The target was a bacterial 4-fold beta flower protein, or possibly one domain of it: MAQWLYNSSGQPVAFVSGGDKVFSHSGQFIGRLDKDEVWHGAYKGEVVQGDLFLYKNGKGSTMRGTPGTPGTPGIPGRPGTRGARGLPFGYSDVDLD

The starting binder was a nanobody, numbered here sequentially along its chain: QVQLVESGGGLVQAGGSLRLSCAASGFTLSRNTMYWYRQAPGKEREWVAAISSGGVPPRYADSVKGRFTISRDNAKNTVYLQMNSLKPEDTAVYYCNVPRYSISRGGKNYWGQGTQVTVSA

Predicted structure:
Amino acid sequence: MAQWLYNSSGQPVAFVSGGDKVFSHSGQFIGRLDKDEVWHGAYKGEVVQGDLFLYKNGKGSTMRGTPGTPGTPGIPGRPGTRGARGLPFGYSDVDLD
Amino acid sequence: QVQLVESGGGLVQAGGSLRLSCAASGFTLSRNTMYWYRQAPGKEREWVAAISSGGVPPRYADSVKGRFTISRDNAKNTVYLQMNSLKPEDTAVYYCNVPRYSISRGGKNYWGQGTQVTVSA
């Protein structure tokens, strides 16, 4: 079951596949969840308020071992934009370039 | 490219007011948290005020609460700091700061060049 993650403006930007793998809305692998944090070598962001995908400012560039990139899953239907929730202090939206 | 430009500093007598501006280019400021910091000569830079995106109330350092008000004009991509009841201890260079993050470039802290505020007794 896929879970969608949103930016602070309420746009659906990523989804969780298999309970632990985070992909961009277009299917690019971002990283794996360790609790609420997303890692792929480096910290990529974290889940805040249950479904916001944000970057904790000042987290640094600590590296972990980089596992192999999984194959792209079937991309789930993208939900509509929700209402903006505002950006909590200490966080930035993740720009997926 | 991301750029932040502060303006509105100057010389003012104690009890006076100034309004500082932080104009942003290269990104949409209303989707970001913006911080005002200040640094007096010989002191460490200290946080003053912060404003974030919709619904989140602004925050202030205790030393400026009730005197300073942070606000945003999204049409101008600009954040303001209204400084009232100024004191000589408010004398400092004031900076705006926007932390940002992208997957490909990592975390970046953007700073403006600063604007000098001098409060005479």
């Amino acid at each position: 079951m896929a879970q969608w993650l949103y930016n602070s403006s309420g746009q659906p930007v990523a989804f969780v596949s298999g309970g632990d793998k985070v992909f961009s809305h277009s299917g690019q692998f971002i990283g794996r969840l360790d609790k609420d944090e997303v890692w792929h070598g480096a910290y990529k962001g974290e889940v805040v308020q249950g479904d916001l995908f944000l970057y904790k400012n000042g987290k640094g560039s600590t590296m972990r071992g980089t596992p192999g990139t999984p194959g792209t899953p079937g991309i789930p239907g993208r939900p509509g934009t929700r209402g903006a929730r505002g950006l909590p202090f200490g966080y930035s939206d993740v720009d997926l370039d | 490219q991301v750029q932040l430009v502060e303006s509105g500093g100057g010389l003012v007598q104690a009890g006076g007011s100034l309004r500082l501006s932080c104009a942003a280019s290269g990104f949409t400021l209303s989707r970001n948290t913006m911080y005002w910091y200040r640094q007096a000569p010989g002191k460490e830079r200290e946080w003053v005020a912060a404003i974030s995106s919709g619904g989140v109330p602004p925050r202030y350092a205790d030393s400026v609460k009730g005197r300073f008000t942070i606000s945003r004009d999204n049409a101008k991509n600009t954040v303001y700091l209204q400084m009232n009841s100024l004191k000589p201890e408010d004398t400092a260079v004031y900076y705006c700061n926007v932390p940002r993050y992208s997957i490909s470039r990592g975390g970046k802290n953007y700073w403006g060049q600063g604007t000098q505020v001098t409060v005479s007794a």

The site had two parts. The nanobody's CDR1 and CDR2 gathered around a target loop carrying Leu87 and Phe89, while CDR3 ran along the target's tail, from Ser92 to Asp97, and reached its Lys44, Tyr55 and Asn57. Structures and outcomes alike were computed, not measured, with each substitution judged by its modelled interface.

## Mutant 1: position 33

Threonine 33, which rested against target Phe89 from CDR1, was changed to asparagine. This was predicted to be tolerated, and the baseline stood. The amide hydrogen-bonded to the target backbone at Leu87 and Pro88, but binder Val56 lost contact with target Gly86, and the changes brought no net advantage.

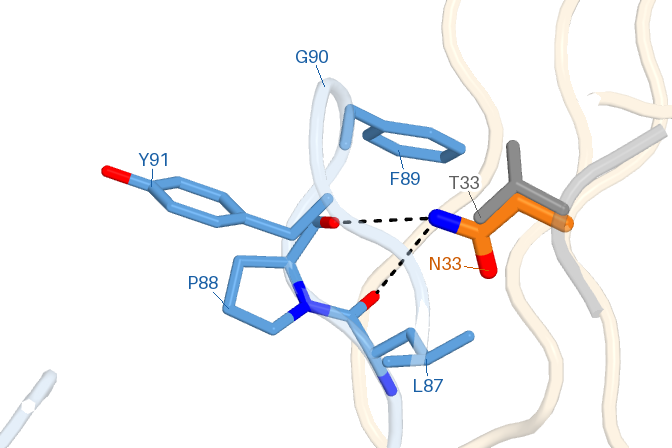
Threonine 33 to asparagine beside target Leu87, Pro88 and Phe89, with the old side chain gray, the new orange and target residues blue. Each close-up shows one of several predicted models, with close polar atoms joined by dashes; some don't hold up in repeat predictions, and the text doesn't count them.

## Mutant 2: position 33

The same threonine, beside target Phe89, next became tyrosine. The modelled interface deteriorated sharply, leaving no reliable placement for the nanobody. An aromatic ring was probably too bulky so close to the target loop.

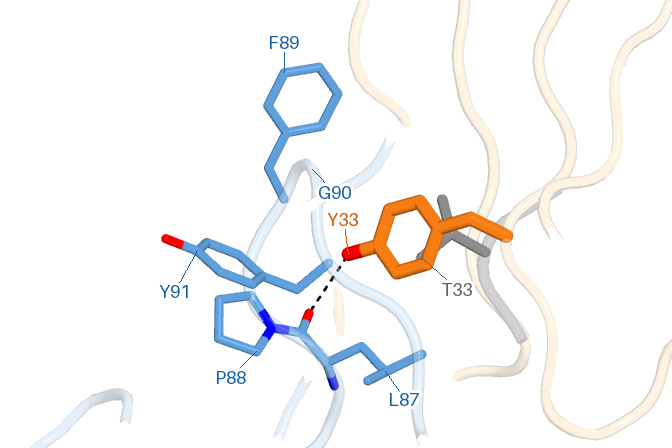
Threonine 33 to tyrosine, with target Leu87 through Tyr91.

## Mutant 3: position 103

Isoleucine 103 to leucine altered a CDR3 residue that touched target Lys44, Val94 and Leu96 and paired backbones with Asp95. Predicted binding was stronger, and this became the baseline. Leucine kept those contacts and added target Ile30, suggesting that branching one carbon farther out suited this hydrophobic patch.

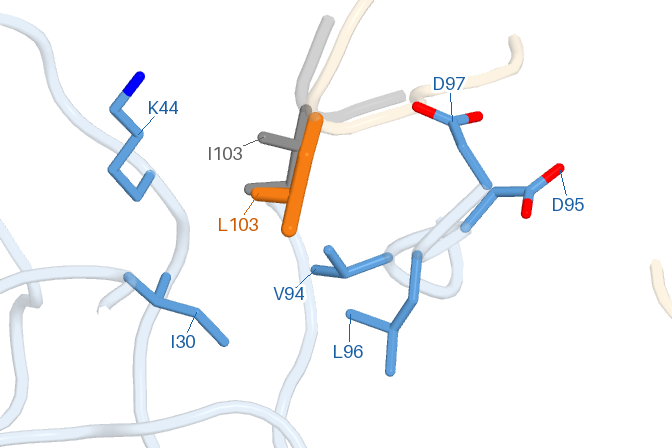
Isoleucine 103 to leucine among target Ile30, Lys44, Val94 and Leu96.

## Mutant 4: positions 99 and 101

Proline 99 to leucine was combined with tyrosine 101 to phenylalanine. The proline contacted target Asn57 and Ser92; the tyrosine lay against target Lys44, Tyr55 and Val94, hydrogen-bonding to the Lys44 and Asp95 backbones. The pair ranked far worse, with no trustworthy pose. Losing the hydroxyl or reshaping CDR3 could each have contributed.

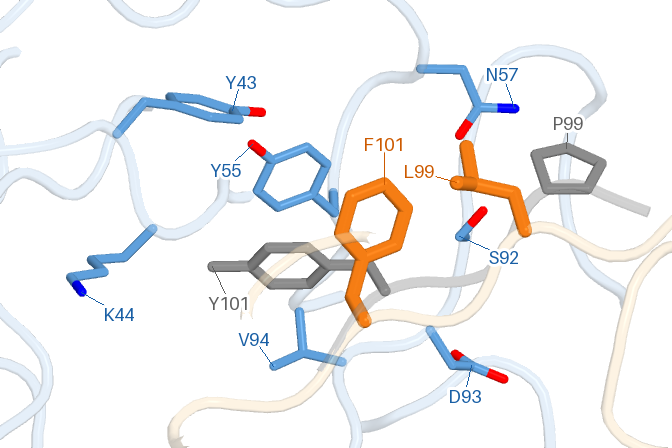
Proline 99 to leucine and tyrosine 101 to phenylalanine near target Lys44, Tyr55, Asn57 and Val94.

## Mutant 5: positions 53 and 54

In CDR2, serine 53 became glycine and glycine 54 became arginine. The serine had hydrogen-bonded to the target's Leu87 backbone, and the glycine had grazed its Gly86. The predicted loss was large and the binding mode uncertain. Removing a hydroxyl while adding bulk next door may have unsettled the turn.

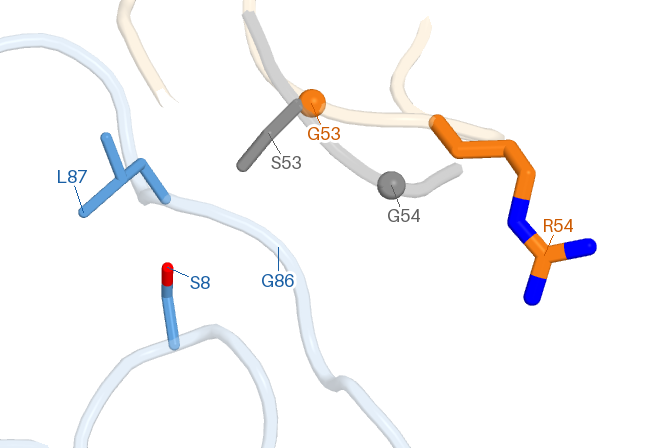
Serine 53 to glycine and glycine 54 to arginine, laid onto the earlier pose near target Gly86 and Leu87.

## Mutant 6: positions 57 and 103

Proline 57, which brushed target Phe89, was changed to leucine, and leucine 103, on the target's Ile30 patch, reverted to isoleucine. This was predicted to be severely damaging, and no convincing complex emerged. The starting design had docked with that isoleucine, so the proline substitution seemed the main cause, perhaps through lost CDR2 rigidity.

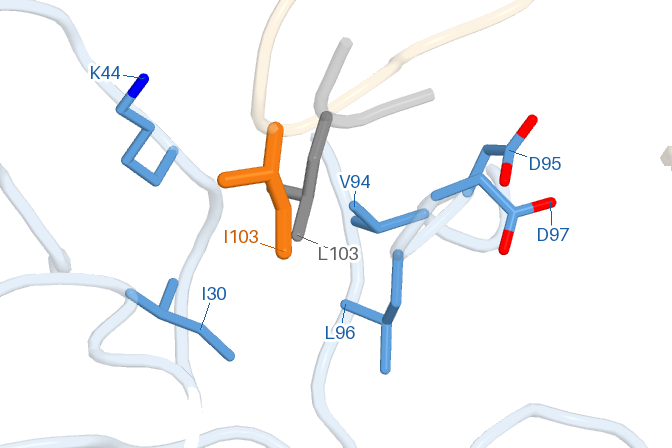
Leucine 103 to isoleucine beside target Ile30, Lys44, Val94 and Leu96.

## Mutant 7: positions 51 and 52

Isoleucine 51 to methionine accompanied serine 52 to proline. The isoleucine scarcely reached target Phe89, whereas the serine lay against it and hydrogen-bonded to the Leu87 backbone. Predicted binding was much weaker, without a dependable pose. Proline cannot donate a hydrogen bond and may have distorted CDR2, though methionine could have shared the blame.

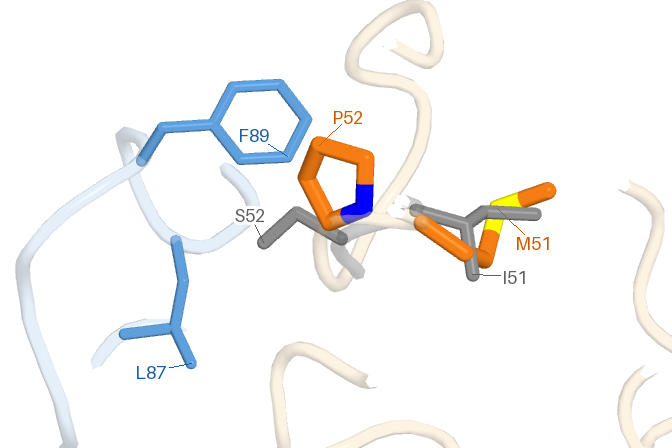
Isoleucine 51 to methionine and serine 52 to proline, overlaid on the earlier pose by target Leu87 and Phe89.

## Mutant 8: position 107

Glycine 107, a CDR3 residue with no consistent target contact, became glutamate. The modelled interface improved, and the substitution was carried forward. Glutamate lay against target Tyr55 and hydrogen-bonded to it and to the Gly58 backbone. This new foothold apparently outweighed losing the bond from binder Tyr101 to target Lys44.

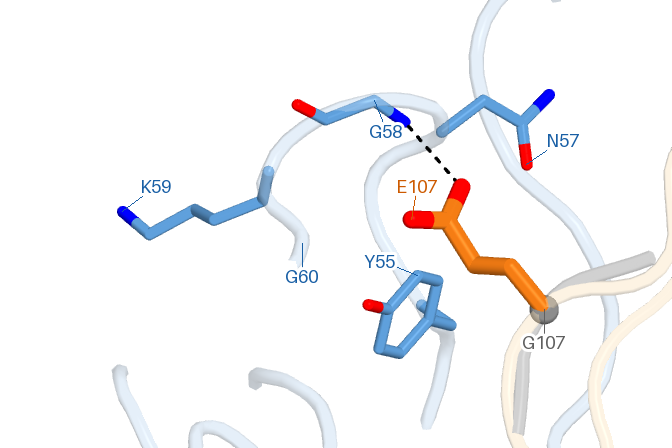
Glutamate replacing glycine 107 beside target Tyr55 and Gly58.

## Mutant 9: positions 33 and 107

Threonine 33, against target Phe89, became serine, while glutamate 107, bonded to target Tyr55 and Gly58, became leucine. The ranking hardly moved, so neither was kept. Serine only skimmed the target loop, but leucine packed against target Tyr55 and Asn57. Covering Tyr55 may have mattered more than charge, although the paired substitution could have hidden opposing effects.

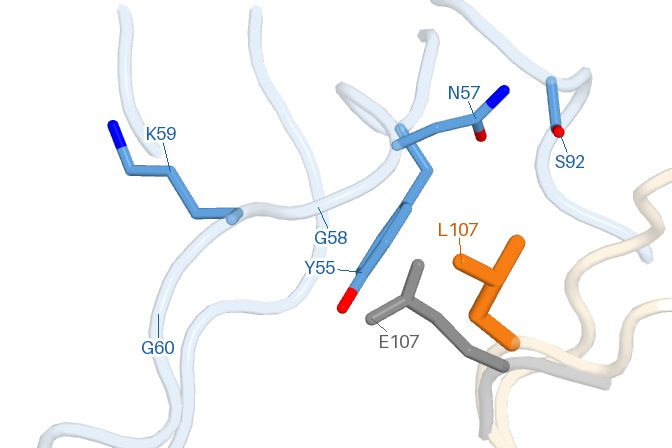
Glutamate 107 to leucine near target Tyr55, Asn57 and Gly58.

## Mutant 10: positions 31 and 33

Arginine 31 to threonine was paired with threonine 33 to asparagine. The arginine had lightly touched target Ser9, Leu87 and Asp93, and the threonine had leaned on Phe89. Together they gave a predicted gain and a new baseline. Thr31 remained peripheral, while Asn33 hydrogen-bonded to the target backbone at Pro88 and Tyr91. Binder Tyr35 and Ser53 gained packing on target Phe89 and Leu87, respectively. Asparagine alone had been neutral in an earlier background, so neither substitution could be credited separately.

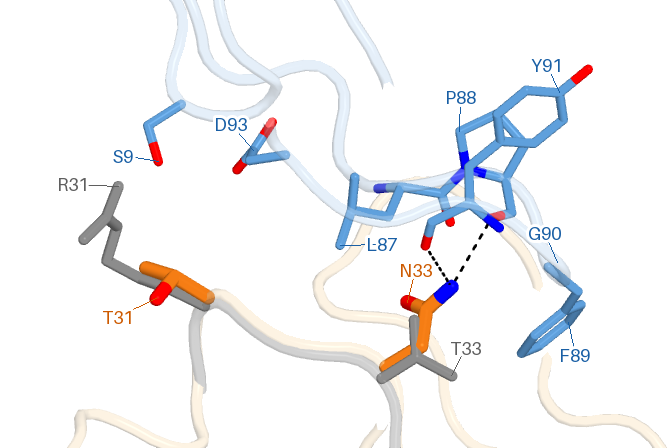
Arginine 31 to threonine and threonine 33 to asparagine, with target Ser9, Leu87, Pro88, Tyr91 and Asp93.

## Mutant 11: position 99

Proline 99, touching target Asn57 and hydrogen-bonded through its backbone to Ser92, was replaced by isoleucine. Predicted binding was essentially unchanged, and proline stayed. Isoleucine reproduced both contacts, so the proline ring itself appeared dispensable.

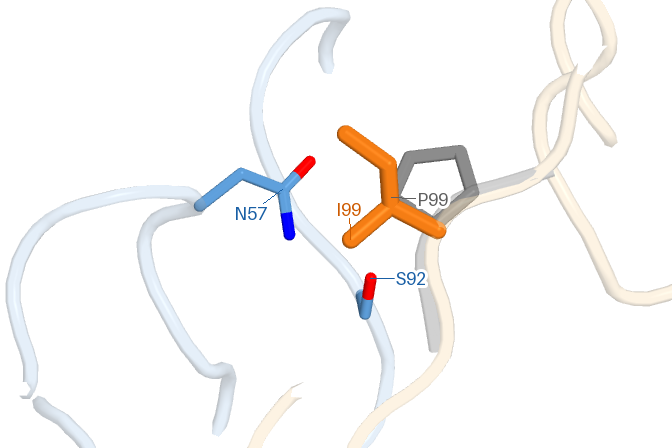
Proline 99 to isoleucine beside target Asn57 and Ser92.

## Mutant 12: position 100

Arginine 100 to phenylalanine altered the CDR3 residue that formed a salt bridge with target Asp95. The mutant ranked worse. The ring made only glancing contact with target Ser92, which probably could not repay the lost charge pair on this acidic tail.

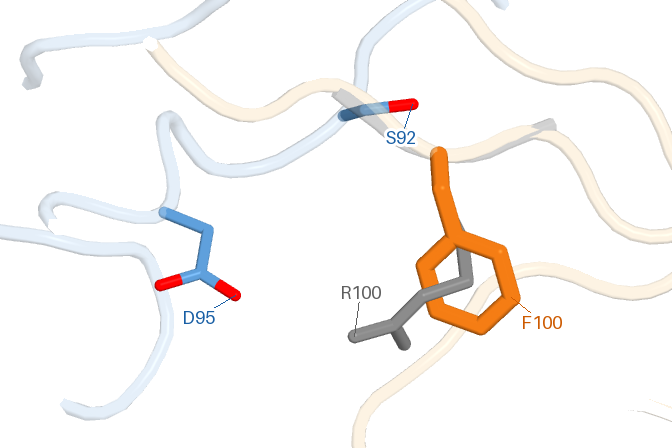
Arginine 100 to phenylalanine near target Ser92 and Asp95.

## Mutant 13: position 102

Serine 102, lying against target Asp95 and hydrogen-bonded to Asp97, became histidine. The substitution was predicted to be tolerated but was not retained. Histidine bonded to Asp95 instead, seemingly an even trade between aspartates, while binder Glu107 lost its hydrogen bond to target Tyr55.

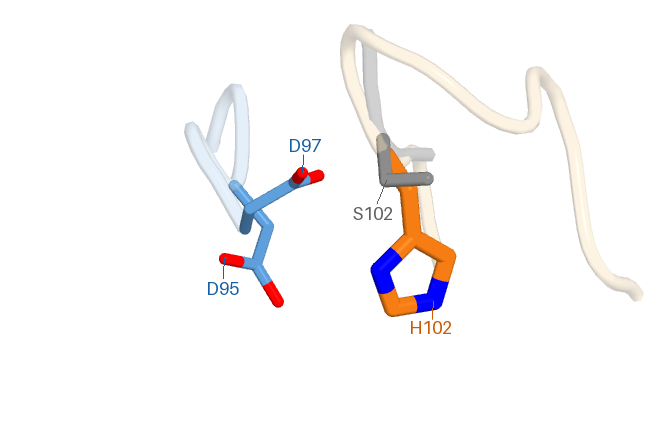
Serine 102 to histidine with target Asp95 and Asp97.

## Mutant 14: position 54

Glycine 54, in slight contact with target Arg85, Gly86 and Leu87, was changed to aspartate. The modelled interface fared about the same, and the baseline held. Aspartate packed against target Gly86 and Leu87, but binder Tyr35, Ser52 and Ser53 each lost a contact with that loop, plausibly cancelling the benefit.

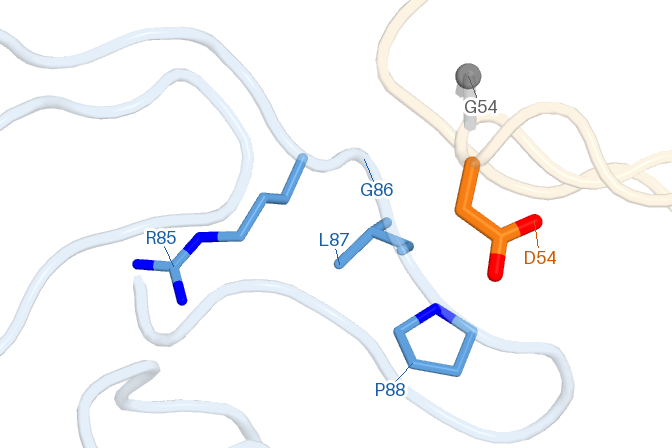
Glycine 54 to aspartate beside target Arg85 through Pro88.

## Mutant 15: positions 56 and 101

Valine 56 to leucine came with tyrosine 101 to aspartate. The valine touched target Phe89, and the tyrosine covered target Lys44, Tyr55 and Val94. A large predicted loss followed, with no credible docking. Replacing a well-packed ring with a short carboxylate near an acidic tail was the likelier cause, though it was not tested alone.

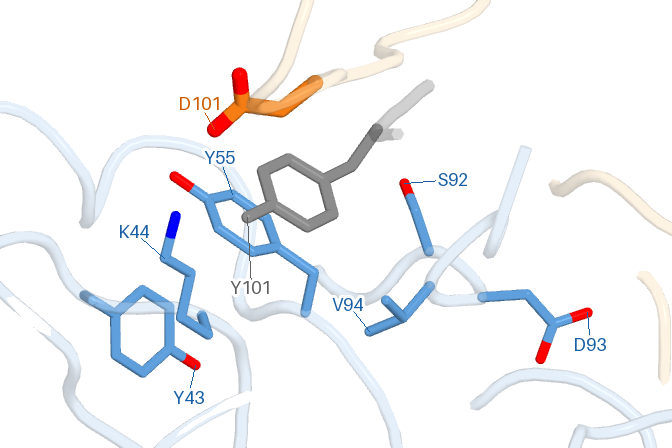
Tyrosine 101 to aspartate, superposed on the earlier pose with target Lys44, Tyr55 and Val94.

## Mutant 16: positions 53 and 104

Serine 53 became arginine and serine 104 became leucine. The former had hydrogen-bonded to the target's Leu87 backbone, the latter to its Asp97. Predicted binding was weaker. Arginine reached target Ser8 and Ser9, but binder positions 52 and 53 both lost their bonds to Leu87. Leucine merely rested against Asp97, and binder Arg105 lost its salt bridge there. Disruption at either end of the site could have explained the result.

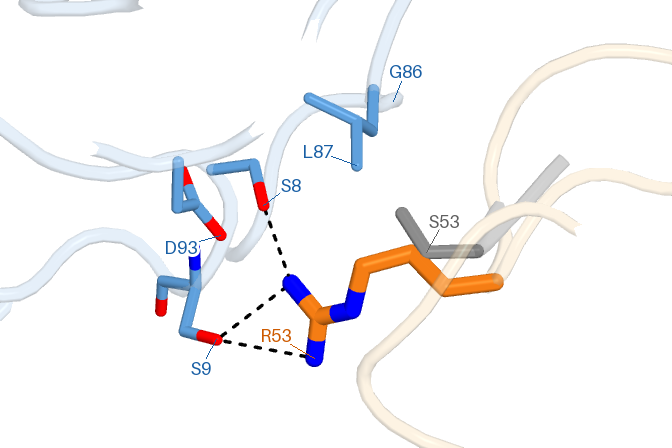
Serine 53 to arginine near target Ser8, Ser9 and Leu87.

## What the predictions favor

The best design was mutant 10, carrying Thr31, Asn33, Leu103 and Glu107. It ranked far better than the start, and its modelled interface was confident.

Its sequence was: QVQLVESGGGLVQAGGSLRLSCAASGFTLSTNNMYWYRQAPGKEREWVAAISSGGVPPRYADSVKGRFTISRDNAKNTVYLQMNSLKPEDTAVYYCNVPRYSLSRGEKNYWGQGTQVTVSA

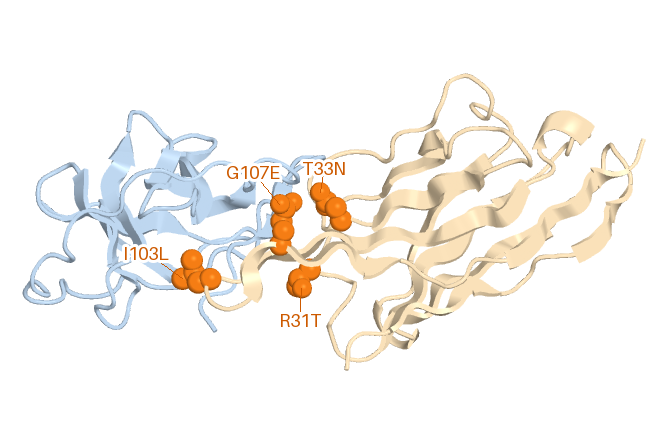
The final complex, with the target pale blue, the binder pale orange and side chains differing from the start as orange spheres.

At the target's Leu87 to Tyr91 loop, the predictions favored compact polar side chains that could bond to backbone, as binder Asn33, Ser52 and Ser53 did. Binder Tyr35, Ala50, Val56 and Arg59 helped enclose target Phe89.

In CDR3, they favored backbone pairing with target Asp95, tyrosine at 101, leucine at 103 to reach target Ile30, and a side chain at 107 that covered target Tyr55. The acidic tail suited arginines at binder positions 100 and 105 and hydrogen-bond donors at 102 and 104. Binder positions 54, 99 and 102 allowed some variation.

The predictions argued against a bulky ring at binder position 33, replacing its Pro57 with leucine, and giving up the Arg100 salt bridge. Changes to binder Ser52, Ser53, Tyr101 and Ser104 also warranted caution, although their predicted losses all came in double mutants.